The target was a GIY-YIG nuclease family protein from Gammaproteobacteria, or possibly a single domain of it. The site addressed by the binder, a nanobody, comprised strand residues, the end of a neighbouring helix and the loop that followed it. All structures and outcomes described here were computed, and none was tested by experiment.

Target sequence: MNWHVYIIRASDDSLYTGITTDVERRFQEHQQASSGIKGGRGAKFFYGRQPVDIVYQETGHDRRSASRREAAIKKMSRQQKQRLVLGQNVPGNDVR

Starting nanobody: QVQLQESGGGLVQAGGSLRLSCAASGSISSIHAMGWYRQAPGKEREFVAAINNSDYILYRDSVKGRFTISRDNAKNTVYLQMNSLKPEDTAVYYCAAIFLGFVGAEVYWGQGTQVTVSS

Modelled complex:
Amino acid sequence: MNWHVYIIRASDDSLYTGITTDVERRFQEHQQASSGIKGGRGAKFFYGRQPVDIVYQETGHDRRSASRREAAIKKMSRQQKQRLVLGQNVPGNDVR
Amino acid sequence: QVQLQESGGGLVQAGGSLRLSCAASGSISSIHAMGWYRQAPGKEREFVAAINNSDYILYRDSVKGRFTISRDNAKNTVYLQMNSLKPEDTAVYYCAAIFLGFVGAEVYWGQGTQVTVSS
Repeated sequence: MNWHVYIIRASDDSLYTGITTDVERRFQEHQQASSGIKGGRGAKFFYGRQPVDIVYQETGHDRRSASRREAAIKKMSRQQKQRLVLGQNVPGNDVR
Repeated sequence: QVQLQESGGGLVQAGGSLRLSCAASGSISSIHAMGWYRQAPGKEREFVAAINNSDYILYRDSVKGRFTISRDNAKNTVYLQMNSLKPEDTAVYYCAAIFLGFVGAEVYWGQGTQVTVSS
């Protein structure tokens, strides 16, 4: 039961957060959505954006922990997500 | 396990330029990101710039447009080109190598290199 939390950088430099058991398959599904294929499984976020690359992953989750983490990341500001993507701890925002 | 060697610091007049280098050696295949922090006397260490293993880049707002981070994968080296330097950029600059662990990020630091910008 290996769930991944991932972040994809899109063509407009926006950051998309998701969870999956198979990151490579999910990325390909998002590529299909960005190319206009009807009935595909990719997120609507990619209907007007191309997925460029996976810039962050967390492994070792189960479904519940992945879902909680996804929700937490989606509440982050863009700046907080950018720092997460780099693995950065900034002064005054340190977490263990 | 990982060693970081900084170089390129020094004394420069305001408006001038310096290029910092940080070469990584040892257990480098798992590095998630590399970057630069700085610390002025009596102040907390602060983020300057970083680049991750997918070429995602972030800058501190106060250095955007003046500083450029880049990477040479063949040499396992990151660079910080610092242009239009100001006295407030004076600090010890530390290279950081960031690893993602099971419970969080681990950061390895270089020894630091002094940058002094005179008015």

Residues were numbered sequentially along each chain, without an antibody numbering scheme. In the starting model, target L86 lay among binder residues H32 and A33 of CDR1 and A50, N52, Y56 and L58 of CDR2. Binder framework residues Y37 and F47 met target Q88, while I98 and L100 of CDR3 touched target G87 and Y56, respectively. Each mutant was made from, and compared with, the best design so far, termed the baseline.

## Mutant 1: N52T/I98L

Predicted engagement of the target by the N52T/I98L mutant waned. Binder N52 had hydrogen-bonded to the backbone of target V55 and V85, and binder I98 had rested against target G87. The mutant could not be placed reliably. Threonine may have lacked the reach of the asparagine amide, but the effects of the two substitutions could not be separated.

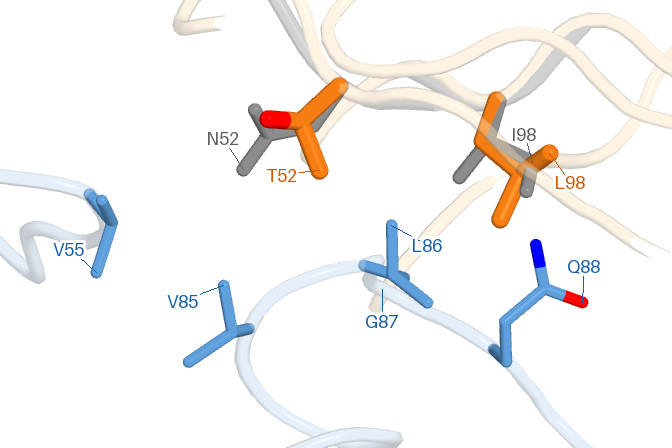
N52T/I98L overlaid on the baseline pose near target V55, V85 and G87, with old side chains in gray, new ones in orange and target residues in blue. In every panel, a dashed line is a polar contact in that particular model; only those that persist from model to model count as bonds in the text.

## Mutant 2: N52L/Y56N

N52L/Y56N was expected to weaken binding. Binder Y56 had lain against target R9, V55, Q82, V85 and L86 and hydrogen-bonded to Q82. No dependable pose emerged for the mutant. Leucine cannot make the side-chain hydrogen bonds of binder N52, and asparagine offers much less surface than tyrosine, so either loss could have contributed.

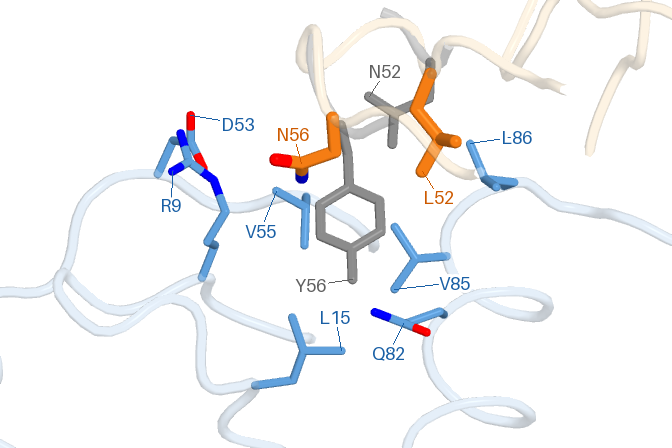
N52L/Y56N superimposed on the baseline pose, with target R9, V55, Q82, V85 and L86.

## Mutant 3: Y56F

With Y56F in place, modelled binding fell. Phenylalanine kept the ring of binder Y56 and lacked only its hydroxyl, yet the binding mode became uncertain. This suggested that the hydrogen bond to target Q82 mattered in addition to aromatic packing.

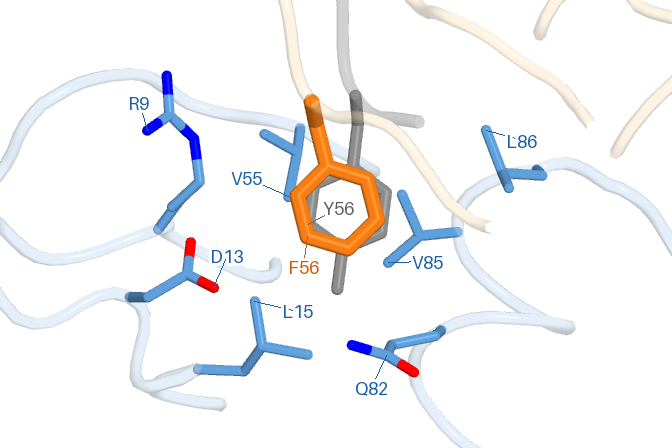
Y56F among target R9, L15, V55, Q82, V85 and L86.

## Mutant 4: Y56F/A105P

The Y56F/A105P mutant showed reduced binding in the prediction. It again lacked the hydroxyl that had bonded to target Q82, while proline replaced a CDR3 alanine that had only grazed target G87 and N89. The complex was poorly defined, and since Y56F had been unfavorable alone, the role of proline remained unclear.

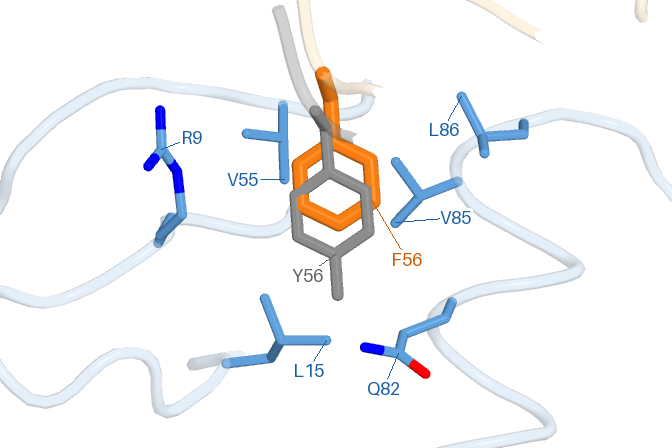
The Y56F substitution of this mutant beside target R9, V55, Q82 and L86.

## Mutant 5: S54R

Set against the baseline, S54R was judged better in computed binding. Binder S54 had hydrogen-bonded to the backbone of target I54 and touched target V55. Arginine preserved these interactions and also packed against target I54, probably because its long side chain could cover more of the strand. It formed a salt bridge with target D53 in at least one model as well. S54R was carried forward.

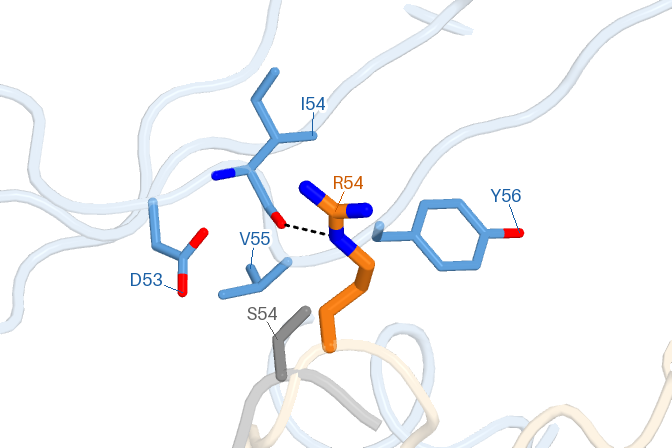
S54R alongside target D53, I54, V55 and Y56.

## Mutant 6: R54I/Y56D

In the model, R54I/Y56D appeared to leave the nanobody far worse at binding. Binder R54 had bonded to the target strand, and binder Y56 had covered a patch including target L15, V55 and V85. No reliable arrangement was found afterwards. A short, charged aspartate probably suited that nonpolar patch poorly, although isoleucine at position 54 may have added to the loss.

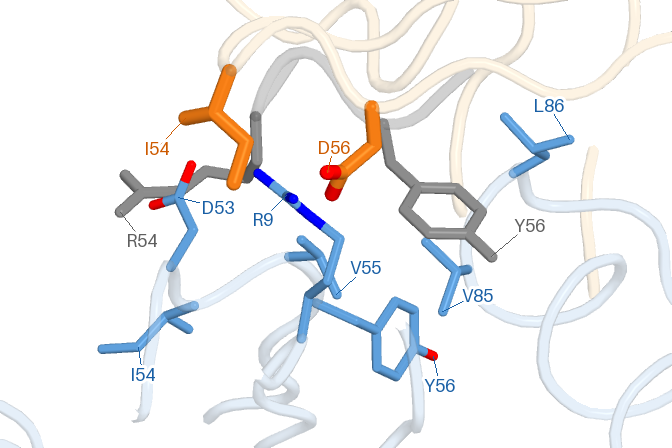
R54I/Y56D overlaid on the baseline pose near target R9, I54, V55 and V85.

## Mutant 7: A105L

Computed engagement of the target waned sharply with A105L. Binder A105 had made only glancing contact with target G87 and N89, and the mutant had no well-defined pose. Light contact need not mean spare room, and the branched leucine may have been too bulky beside this loop.

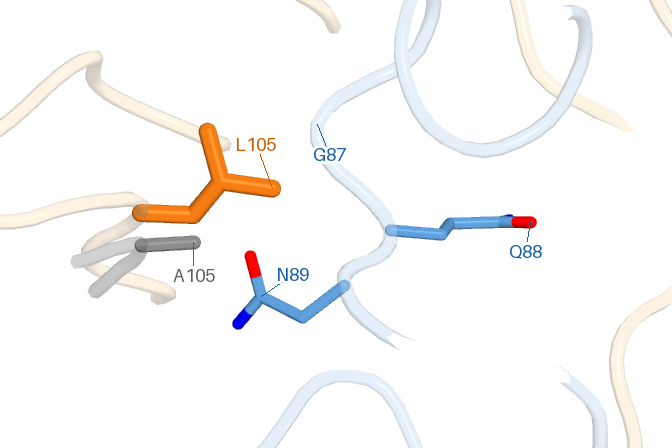
A105L placed on the baseline pose beside target G87, Q88 and N89.

## Mutant 8: Y56H

Y56H was expected to weaken binding greatly. The binder's tyrosine had spanned target strand and helix residues while bonding to target Q82, whereas the histidine mutant could not be positioned with confidence. Although aromatic and able to hydrogen-bond, histidine is shorter and more polar, and presumably could not fill both roles.

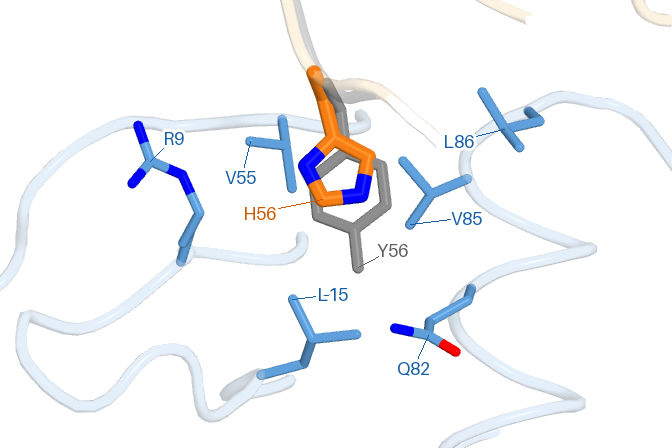
Y56H superimposed on the baseline pose, with target R9, L15, V55, Q82 and V85.

## Mutant 9: G101I

With G101I in place, predicted binding rose. Neither glycine nor isoleucine at this CDR3 position touched the target consistently, so the contacts did not explain the gain. One possibility was that replacing a flexible glycine restricted the shape of the loop. G101I joined S54R in the baseline.

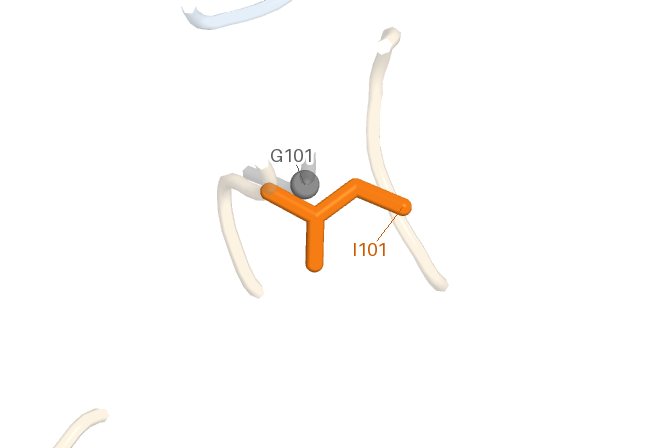
G101I, with no target residue near enough to be drawn.

## Mutant 10: A105L

On the baseline containing G101I, the A105L mutant showed greatly reduced binding in the model. Binder A105 had now brushed target G87 and V90, and leucine once more left the pose unresolved. The penalty thus held in both CDR3 backgrounds.

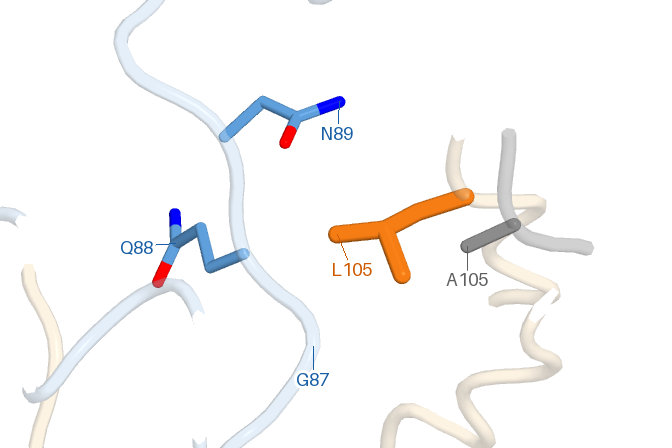
A105L next to target G87, Q88 and N89.

## Mutant 11: V103I

Compared with the baseline, V103I was judged roughly equivalent in predicted binding. Binder V103 had only skimmed target P91 and G92, and isoleucine made no persistent contact. A conservative change at the rim of the interface apparently mattered little, and valine was retained.

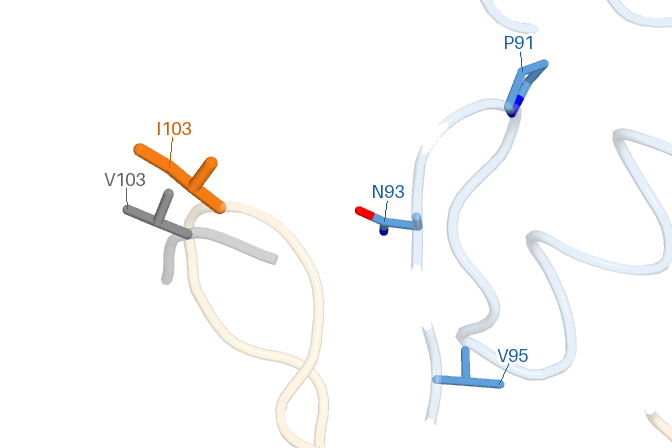
V103I near target P91, N93 and V95.

## Mutant 12: H32Y/A105S

In the model, H32Y/A105S appeared to make the nanobody better at binding. Binder H32 had touched target Y56 and L86 and hydrogen-bonded to the backbone of target V85. The larger tyrosine kept these interactions and extended its packing to target V85 and G87. Where alanine had scarcely reached the target loop, binder S105 hydrogen-bonded to the backbone of target G87 and, through both side chain and backbone, to target N89.

Elsewhere, binder F47 gained packing against target L86 as binder A33 lost it. Binder R54 exchanged its salt bridge with target D53 and its bond to the target I54 backbone for a hydrogen bond to target Q57. Neither substitution was tried alone, so the gain belonged to the pair, and both were carried forward.

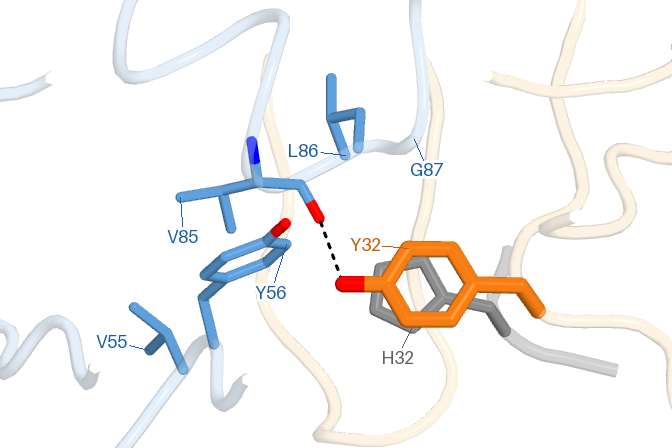
The H32Y substitution of this mutant with target Y56, V85, L86 and G87.

## Mutant 13: A33I

Modelled engagement of the target by the A33I mutant waned steeply. Binder A33 had been in marginal contact with target L86. Isoleucine reached target L86, N89 and V90, but the nanobody sat in a different pose. The added bulk probably could not fit the original arrangement, so new contacts did not signify a better interface.

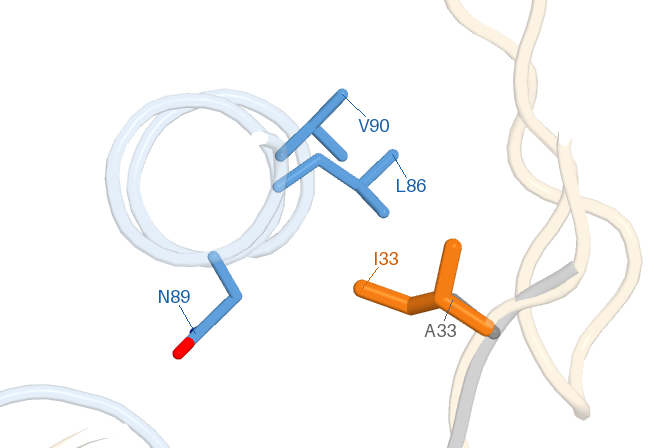
A33I with target L86, N89 and V90, the baseline binder overlaid on the new pose.

## Mutant 14: S105Q

S105Q was expected to weaken binding. Glutamine touched and hydrogen-bonded to target N89, but the bond to the target G87 backbone was lost, as was the bond from the binder's own backbone to N89. Binder F47 also ceased to pack against target L86. Polarity alone seemed insufficient, perhaps because the longer side chain held the loops apart.

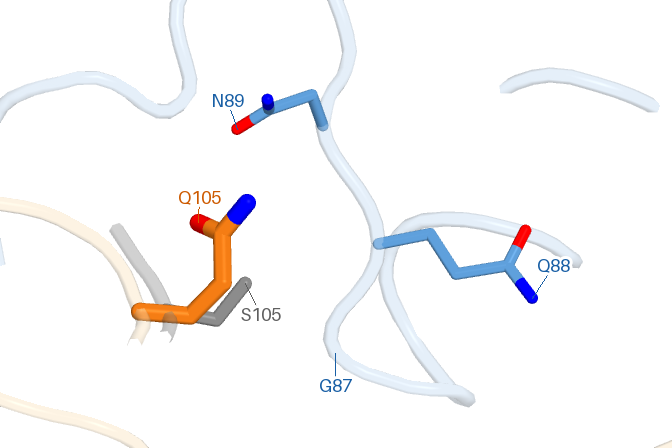
S105Q beside target G87, Q88 and N89.

## Mutant 15: L58V/S105H

With L58V/S105H in place, computed binding fell sharply. Binder L58 had leaned on target Q82 and L86, and binder S105 had bonded to the adjoining target loop. The mutant gave no trustworthy pose. Valine may have fallen short of the helix, or histidine may have crowded the loop, or both.

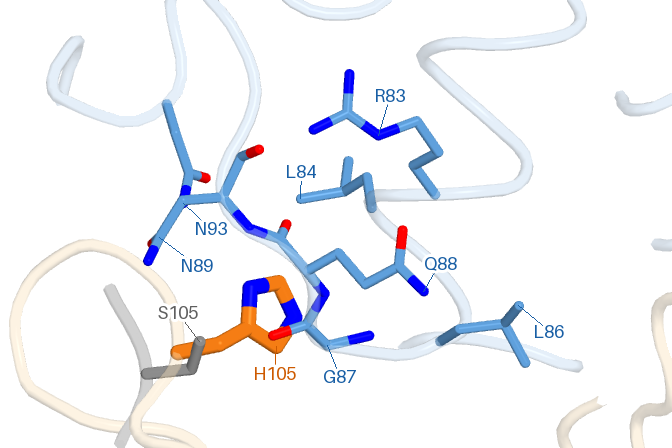
The S105H substitution overlaid on the baseline pose near target L86, G87, Q88 and N89.

## Mutant 16: Y56V

The Y56V mutant showed much weaker predicted binding. Binder Y56 had contacted target R9, V55, V85 and L86 and bonded to Q82. In an altered pose, valine touched target Q82, R83 and L86, with neither the hydrogen bond nor the strand contacts. It was probably too short to bridge helix and strands.

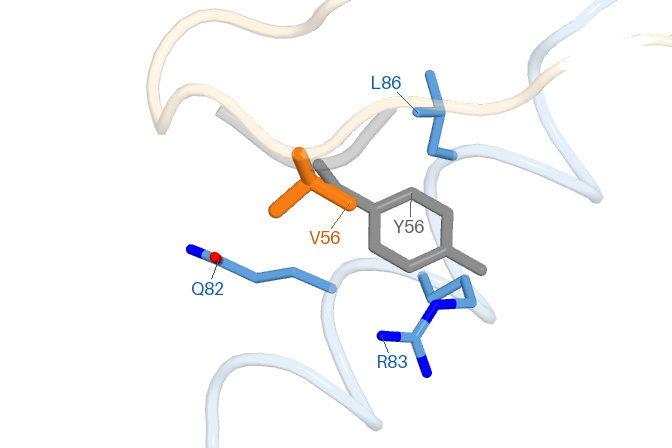
Y56V with target Q82, R83 and L86, the baseline binder superimposed on the new pose.

## Mutant 17: A50V

Against the baseline, the computed binding of A50V was judged far worse. Both alanine and valine contacted target L86, but binder F47 lost its packing against that residue. This modest change did not fully explain so large a penalty, although it suggested that the space around target L86 was already filled.

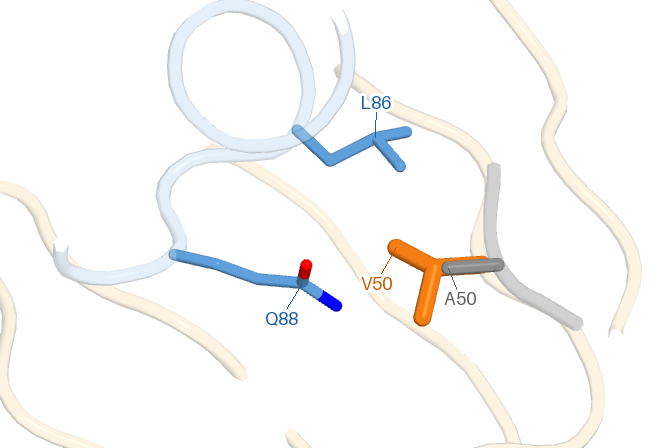
A50V next to target L86 and Q88.

## Mutant 18: R54S

In the model, R54S appeared to leave the nanobody worse at binding. Binder R54 had lain along target I54 and V55 and hydrogen-bonded to target Q57, whereas serine only grazed I54 and V55. The reversion agreed with mutant 5 in suggesting that reach mattered here, and arginine was kept.

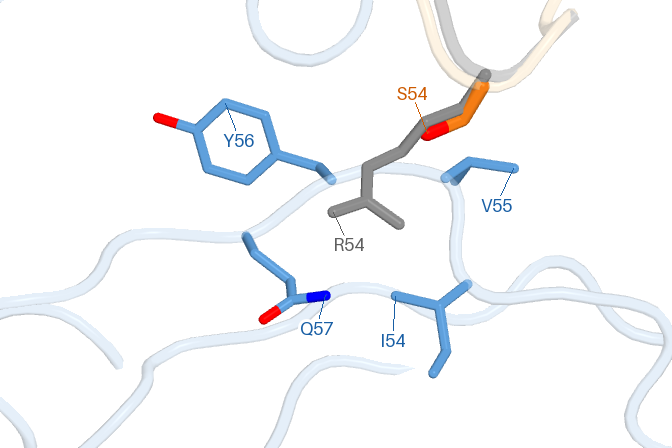
R54S alongside target I54, V55, Y56 and Q57.

## The final design and the target's preferences

The best design overall was mutant 12, which carried H32Y/S54R/G101I/A105S and was predicted to bind far better than the starting nanobody.

Final sequence: QVQLQESGGGLVQAGGSLRLSCAASGSISSIYAMGWYRQAPGKEREFVAAINNRDYILYRDSVKGRFTISRDNAKNTVYLQMNSLKPEDTAVYYCAAIFLIFVGSEVYWGQGTQVTVSS

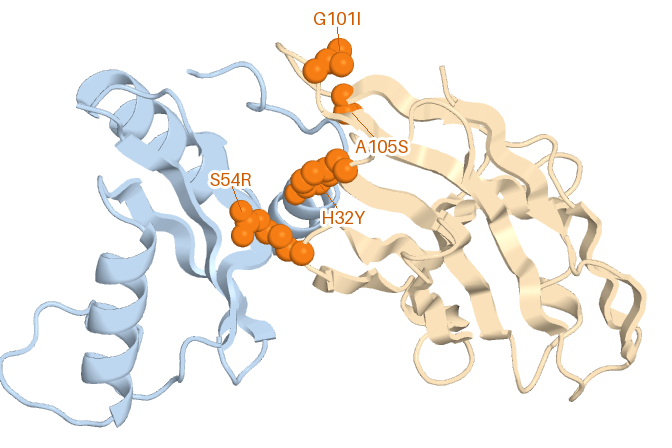
The final complex, with the target in pale blue, the binder in pale orange and the side chains that differ from the start as orange spheres.

The predictions favored a close fit around target L86, supplied by binder Y32, F47, A50, Y56 and L58. Tyrosine was preferred to every replacement tried at binder position 56, apparently because it combined broad packing with a hydrogen bond to target Q82. Polar interactions surrounded this centre: binder Y32 and N52 bonded to the target backbone, binder Y37 to target Q88, a long arginine at position 54 to target Q57, and a small serine at 105 to target G87 and N89. Tyrosine at 32 and serine at 105 were favored over the starting residues as a pair, and isoleucine at 101 was favored without any steady contact.

The changes to avoid, according to the predictions, were enlarging the binder's alanines at 33 and 50, placing bulky residues at 105, shortening R54 to serine and replacing Y56. Substitutions at binder N52, L58 and I98 also fared poorly, although each was examined only in combination.